The starting design is a nanobody modelled against a CRISPR-associated protein from Anaerobranca. Structures and outcomes alike are computed, so every effect on binding described here is a prediction rather than a measurement.

Target: MKGLVILSHKLTDEQVEELQIRFNVKEILYLPDELQRIWSNIDPLGELPIEKLQKILDWIEGEKGEEIVVIAQGDFGATCYIVDYCFKKGYKALYATSKRQVKEEIVNGEVITTRVFKHVNFRLYRSWEVKN

Starting nanobody: QVQLVESVGGLVQPGDSLRLSCAASGPNVDNYVLAWFRQVPGKEREFVSHINKDGKPYYADSVEGRFTISRDSAKRTVYLQMNTLAPEDTAAYYCAAFNILFRRSRPINFEESWGQGTLVTVSS

In silico complex, binder last:
């Protein structure tokens, strides 16, 4: 199993362990630098840049030689585009869930409040049936 | 090298509970991820649960809410509490230990050790 990682950051050790043990991932592949810049810098002006995102889809197809799983998170529109592609191709796609925690510290007699996100687990993207 | 010894399994009835244990020994075992897998004859070994070195548990969908993994790091022992057992849970259960050494865009380099397995039978 190859894990194709389309994120703005690298996986933590905990996340790699989960992918290896739960999803039988033997190899982790990150976006090449050019594609990483595209993914990390989706232009908020205008329409979703489909031409640039197609380069990421081409990368996915170029790395396909075995069973793959795609880990995709980032710009909501771009993520939907990648996930829709995975559904049409029959690829598994995952996202990381996290829990927000509030951390309070006292520095020089002042309370400083920070928000920290803790990884929970990976979850499959699903094409849900909407019931009326 | 990490050595793993599972407790004796058993024959139980549907709805019963059973607790498995696995004693781990060896150098640096505290840093290993401990896991349970199971295998029905003629099928591939499947993931059941694991607990990382920080005590965070993970479960297969088929057992979540029924099974509980825990670890007593002072004794190097991992436990699997299996509640609401069904005939589908009949399998050889294996304790496993993983030490993940590399995590980048090349084959994940890790060490793994496996127990001998213990049979759990849930009568139909």
């Amino acid at each position: 199993m190859k894990g194709l990682v389309i994120l703005s950051h690298k996986l933590t050790d905990e996340q790699v362990e989960e992918l290896q043990i739960r999803f039988n991932v033997k190899e982790i592949l990150y976006l090449p630098d050019e594609l990483q810049r595209i993914w990390s810098n989706i232009d908020p002006l205008g329409e979703l840049p489909i031409e640039k995102l197609q380069k990421i889809l081409d990368w996915i197809e170029g790395e396909k030689g075995e069973e793959i799983v795609v880990i995709a998170q980032g710009d909501f529109g771009a993520t939907c585009y990648i996930v829709d592609y995975c559904f049409k191709k029959g690829y598994k796609a995952l996202y990381a869930t996290s829990k927000r925690q509030v951390k309070e510290e006292i520095v020089n007699g002042e309370v400083i409040t920070t928000r920290v996100f803790k990884h929970v687990n990976f979850r499959l993207y699903r094409s849900w049936e909407v019931k009326n | 090298q990490v050595q793993l010894v599972e407790s004796v399994g058993g024959l139980v009835q549907p709805g019963d509970s059973l607790r498995l244990s696995c004693a781990a020994s060896g150098p640096n075992v505290d840093n290993y991820v401990l896991a349970w897998f199971r295998q029905v004859p003629g099928k591939e070994r499947e993931f059941v649960s694991h607990i990382n070195k920080d005590g965070k548990p993970y479960y297969a969908d088929s057992v979540e809410g029924r099974f509980t993994i825990s670890r007593d790091s002072a004794k190097r022992t991992v436990y699997l509490q299996m509640n609401t057992l069904a005939p589908e849970d009949t399998a050889a259960y294996y304790c496993a230990a993983f030490n993940i050494l590399f995590r980048r865009s090349r084959p994940i380099n890790f060490e793994e050790s496996w127990g001998q397995g213990t049979l759990v039978t849930v009568s139909s």

Numbering runs sequentially along each chain, not by an antibody scheme. The nanobody sits mainly against a target helix. Its V33, F47, H50 and F98 gather around target I21, while I100 and F110 in CDR3 rest on target Q20. In CDR2, K56 and Y58 make polar contacts with target E14. Each candidate carries mutations in the nanobody and is compared with the parent, the best design so far.

The first candidate is K56->W + R106->Y. K56 forms a salt bridge with target E14 and hydrogen-bonds to the backbone of H119 and V120, while R106 grazes target I28. The pair is predicted to bind worse, and the model finds no reliable placement for it. A bulky ring may suit the polar surroundings of position 56 poorly, though either mutation could be responsible.

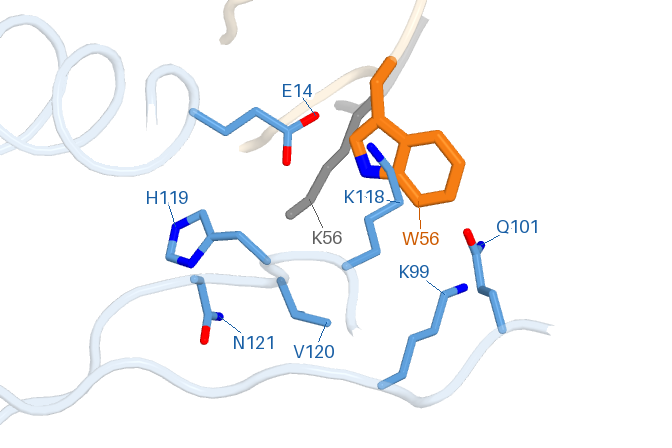
K56->W near target E14, H119 and V120, with the old side chain gray, the new one orange and target residues blue. Here and below, any dashes link polar atoms that lie close in one sampled model; a bond that most other predictions lack is treated as absent in the text.

K56->Q + S105->G changes the same lysine and a serine that just reaches target Y30. Predicted binding is about the same, so the parent stays. The nanobody shifts, Q56 hydrogen-bonds to target K118, and P107 and F110 pick up target I28 and K26. These contacts may compensate for the missing salt bridge.

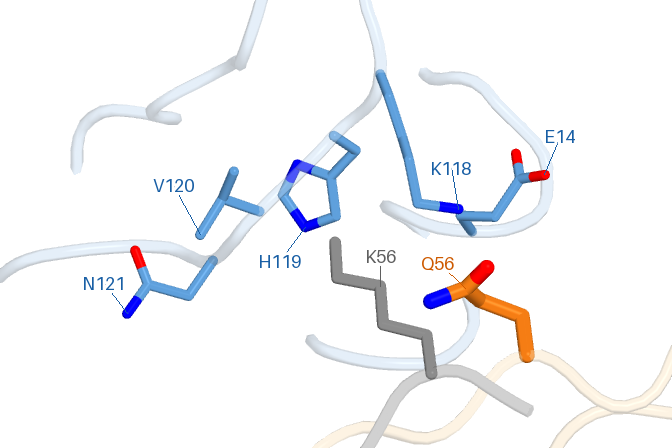
K56->Q with target E14 and K118.

F110->A removes a ring that lies against target Q20. Little changes in predicted binding, and the mutation is not kept. Alanine hardly reaches Q20, which suggests that the ring contributes little in this arrangement.

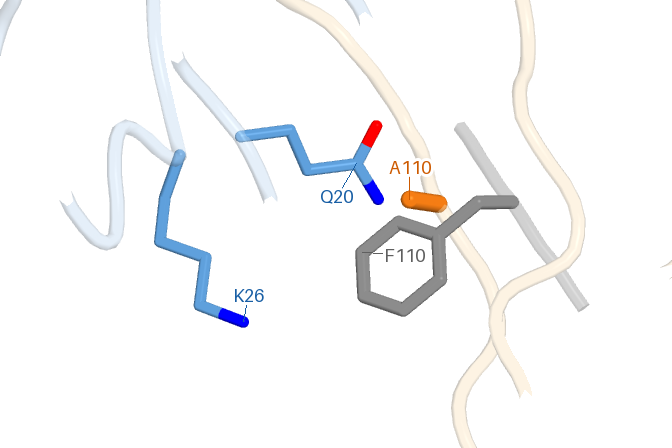
F110->A beside target Q20 and K26.

Y58->F + F98->A takes away the hydroxyl bonded to target E14 and the ring resting on target I21. This candidate is predicted to bind far worse and has no dependable docking geometry. Losing the hydrogen bond, the nonpolar cover or both could account for it.

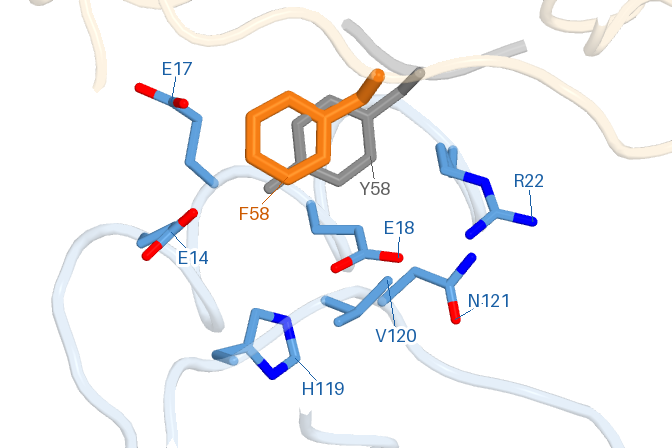
Y58->F among target E14, E18 and R22.

K56->L replaces only the lysine that meets target E14 and the nearby backbone. It is predicted to bind worse, with its position on the target uncertain. Leucine's side chain cannot donate hydrogen bonds as lysine and glutamine can, so this site probably prefers a polar tip.

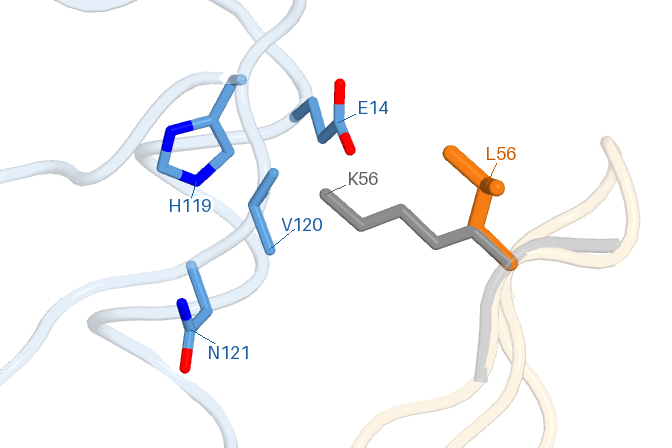
K56->L laid onto the earlier design's pose, near target E14, H119 and V120.

F102->D puts a charge on a CDR3 residue with no consistent target contact. The candidate is predicted to bind better and becomes the parent. D102 also stays clear of the target, but R106 now lies against target E27 and L29, and F110 against K26. The effect seems indirect, perhaps through the shape of the loop.

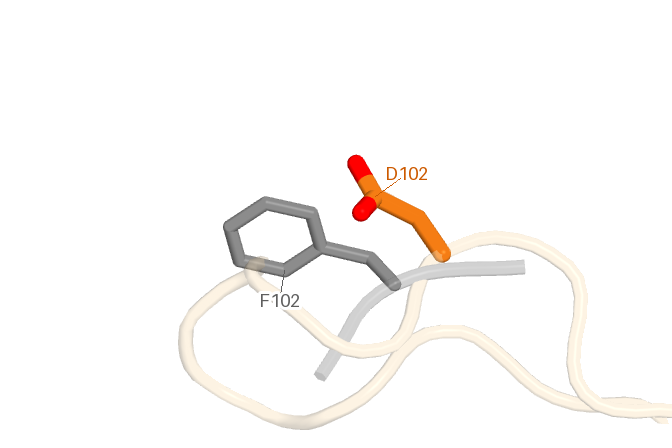
F102->D, with no target residue close enough to draw.

Next comes Y58->R + F98->R. Y58 bonds to target E14 and leans on E18, R22 and N121, while F98 covers target I21. The double mutant is predicted to bind worse. R58 forms salt bridges with E14 and E18, and R98 bonds to the backbone of Q20, yet the ring on I21 is gone and K56 loses target V120. The new polar contacts apparently do not repay those losses.

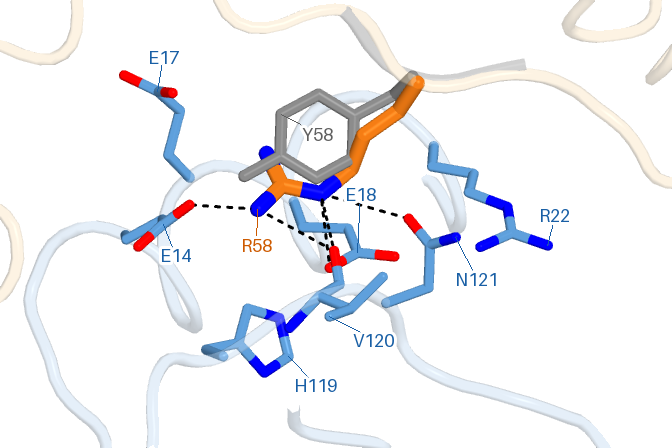
Y58->R with target E14, E18, R22 and N121.

D30->N + N99->G alters residues in CDR1 and CDR3, neither in regular contact with the target. Predicted to bind better, this candidate takes over as parent. The nanobody repositions: the G99 backbone hydrogen-bonds to target Q20 and F98 also settles against Q20, while K56 gives up its bonds to the target backbone. Glycine may let the loop approach more closely, but its share cannot be separated from that of N30, which remains out of contact.

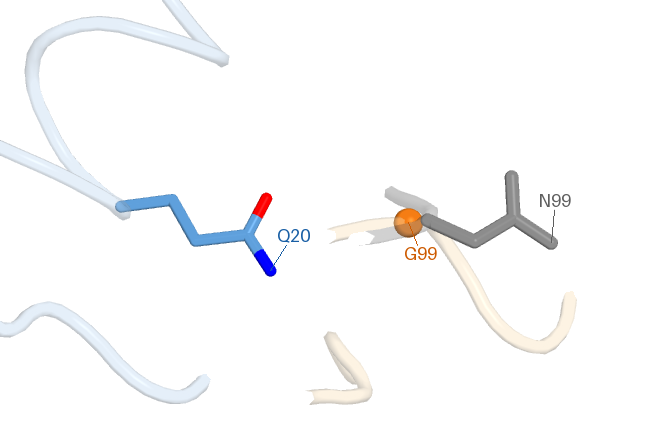
N99->G near target Q20, with the old binder laid onto the new pose.

Y58->R now appears alone, replacing a tyrosine that both bonds to and rests on target E14. It is predicted to bind far worse. Arginine pairs with target E18 but also comes close to the positive R22. Farther away, G99 loses its bond to target Q20, and F110 its hold on V25 and the K26 backbone. Charge repulsion and loss of the ring may unsettle the whole fit.

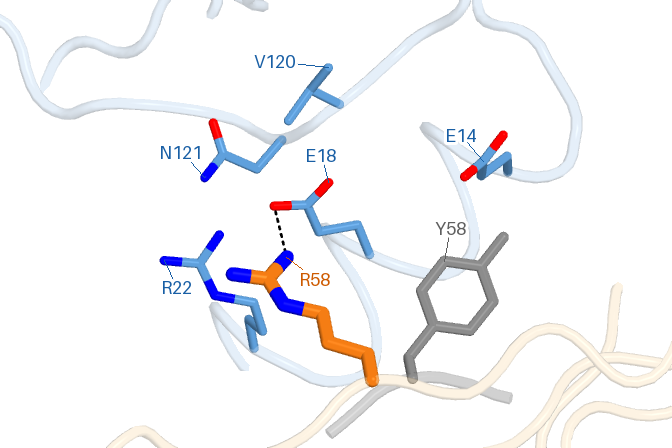
Y58->R near target E14, E18 and R22.

Y58->R + F110->T repeats that mutation and shrinks F110, which by now spans target V16, Q20 and V25 through I28 and bonds backbone to backbone with K26. This combination is predicted to bind worse than the parent. R58 only brushes target V120, and T110 retains just Q20. Since Y58->R is harmful by itself, the cost of the threonine is unclear.

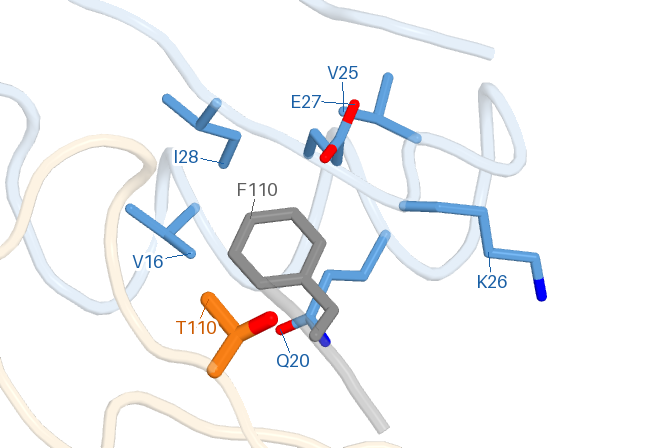
F110->T with target V16, Q20, V25, K26 and I28.

P107->T exchanges a proline lying against E27 and L29 of a target strand. The candidate is predicted to bind far better and is carried forward. Threonine itself makes only glancing contact with target I28 and L29. However, the S105 backbone now bonds to target K10, and R106 pairs its backbone with Y30 and rests on P32. Release from proline's ring constraint probably lets CDR3 align with the strand.

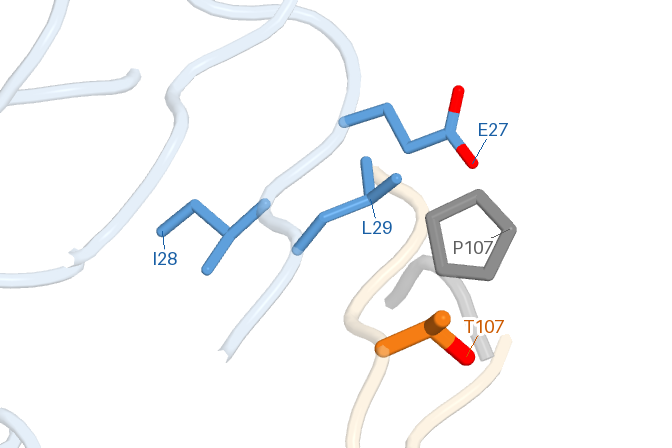
P107->T alongside target E27, I28 and L29.

T107->S trims a methyl group from that threonine, which skims target I28 and L29. Predicted binding is essentially unchanged, and threonine stays. Serine touches the strand just as lightly, although the salt bridge from R103 to target D13 disappears. This fits the idea that backbone freedom matters more here than side-chain packing.

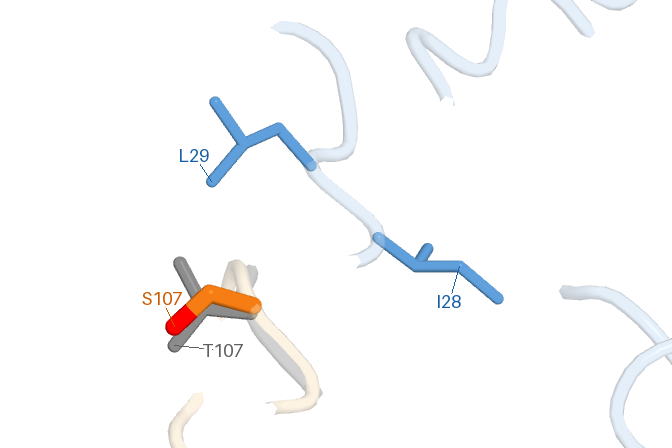
T107->S beside target I28 and L29.

F98->I substitutes a branched aliphatic side chain for the ring on target Q20 and I21. The result is predicted to bind far worse. Isoleucine reaches the same residues, but the backbones of G99 and E111 both lose their bonds to Q20. Hydrophobicity alone seems insufficient, and the flat ring may hold the neighbouring backbone in place.

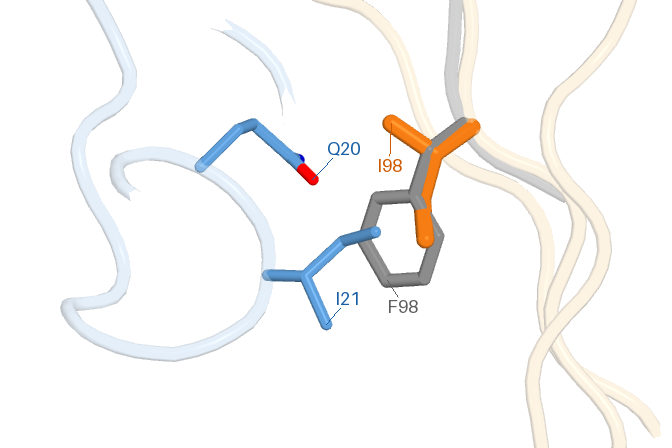
F98->I against target Q20 and I21.

K56->S + T107->V changes the lysine paired with target E14 and the threonine near target I28 and L29. Together they are predicted to bind worse. S56 has no lasting contact, V107 leans on target E27, and R103 parts from D13, although N52 gains a bond to target E17. Serine may be too short to stand in for lysine, but valine could contribute too.

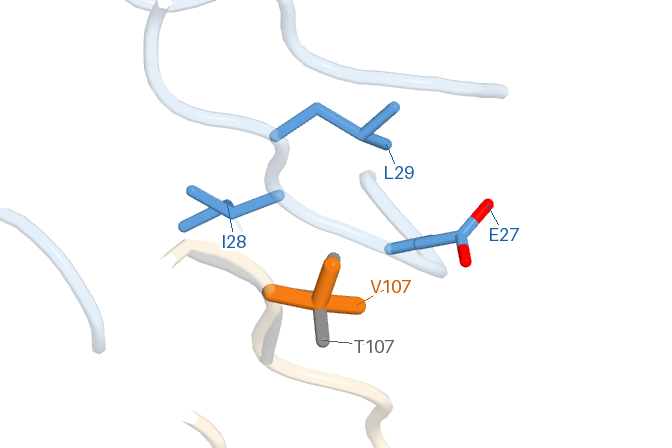
T107->V along target E27, I28 and L29.

In R106->E + F110->I, the arginine being replaced meets target Y30 and P32, and the phenylalanine spreads from target V16 to I28. This candidate is predicted to bind worse. E106 preserves the backbone pairing but brings negative charge near target D33. I110 touches only Q20 and K26, without the backbone bond, and K56 loses target E14. Repulsion and reduced packing are both plausible causes.

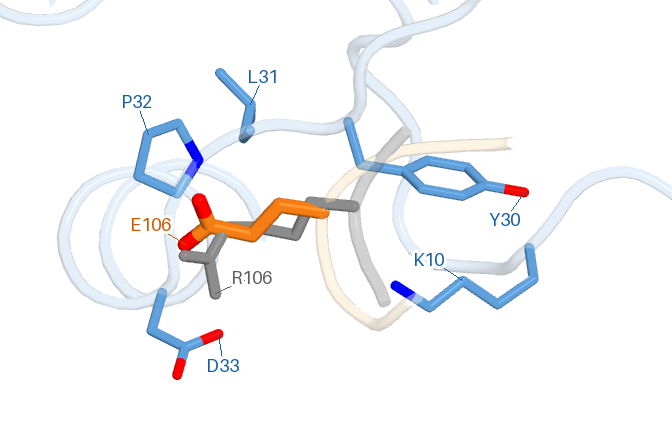
R106->E near target Y30, P32 and D33.

H50->D places an acid where histidine rests against target I21. It is predicted to bind about as well as the parent and is not adopted. D50 keeps that contact and adds a salt bridge to target R22, while Y58 moves from target E14 to R22. The gain and loss may cancel.

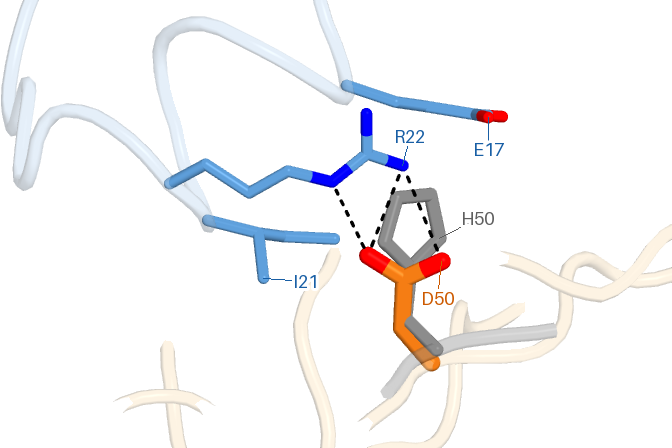
H50->D with target E17, I21 and R22.

The best design overall carries D30->N + N99->G + F102->D + P107->T. It is predicted to bind far better than the starting nanobody, with a confidently modelled interface.

Final nanobody: QVQLVESVGGLVQPGDSLRLSCAASGPNVNNYVLAWFRQVPGKEREFVSHINKDGKPYYADSVEGRFTISRDSAKRTVYLQMNTLAPEDTAAYYCAAFGILDRRSRTINFEESWGQGTLVTVSS

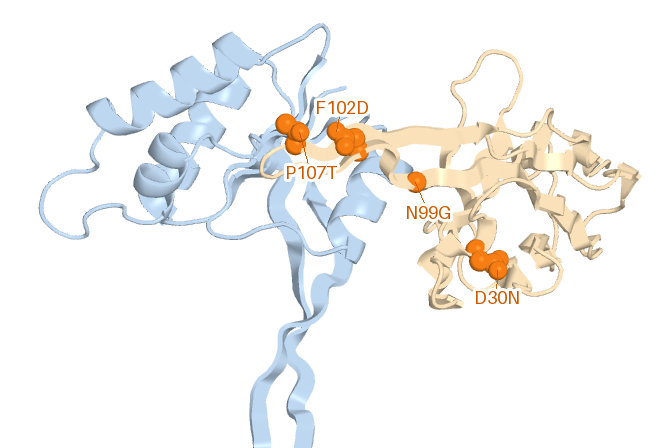
The final complex, with the target pale blue, the binder pale orange and side chains that differ from the start as orange spheres.

The predictions favor a binder that covers the target helix and runs along the adjacent strand. On the helix, target I21 takes a largely nonpolar cluster of binder V33, F37, F47, H50 and F98, with phenylalanine preferred at 98. Target Q20 takes backbone hydrogen bonds from binder G99 and E111. Target E14 is well served by tyrosine at binder position 58 and a long polar side chain such as lysine at 56.

Along the strand, the models favor backbone pairing of binder R106, I108 and F110 with target Y30, I28 and K26, and a small polar residue, threonine or serine, at 107. I108 and F110 also cover target V16, though the ring at 110 is dispensable in the starting arrangement. Binder R103 and E112 add salt bridges to target D13 and K26, and aspartate is preferred to phenylalanine at 102, away from the contact surface.

The predictions argue against proline at binder position 107, arginine at 58, isoleucine at 98 and large nonpolar residues at 56, and less certainly against an acid near target D33. An extra salt bridge is a poor guide on this surface when it comes at the expense of aromatic packing or backbone hydrogen bonds.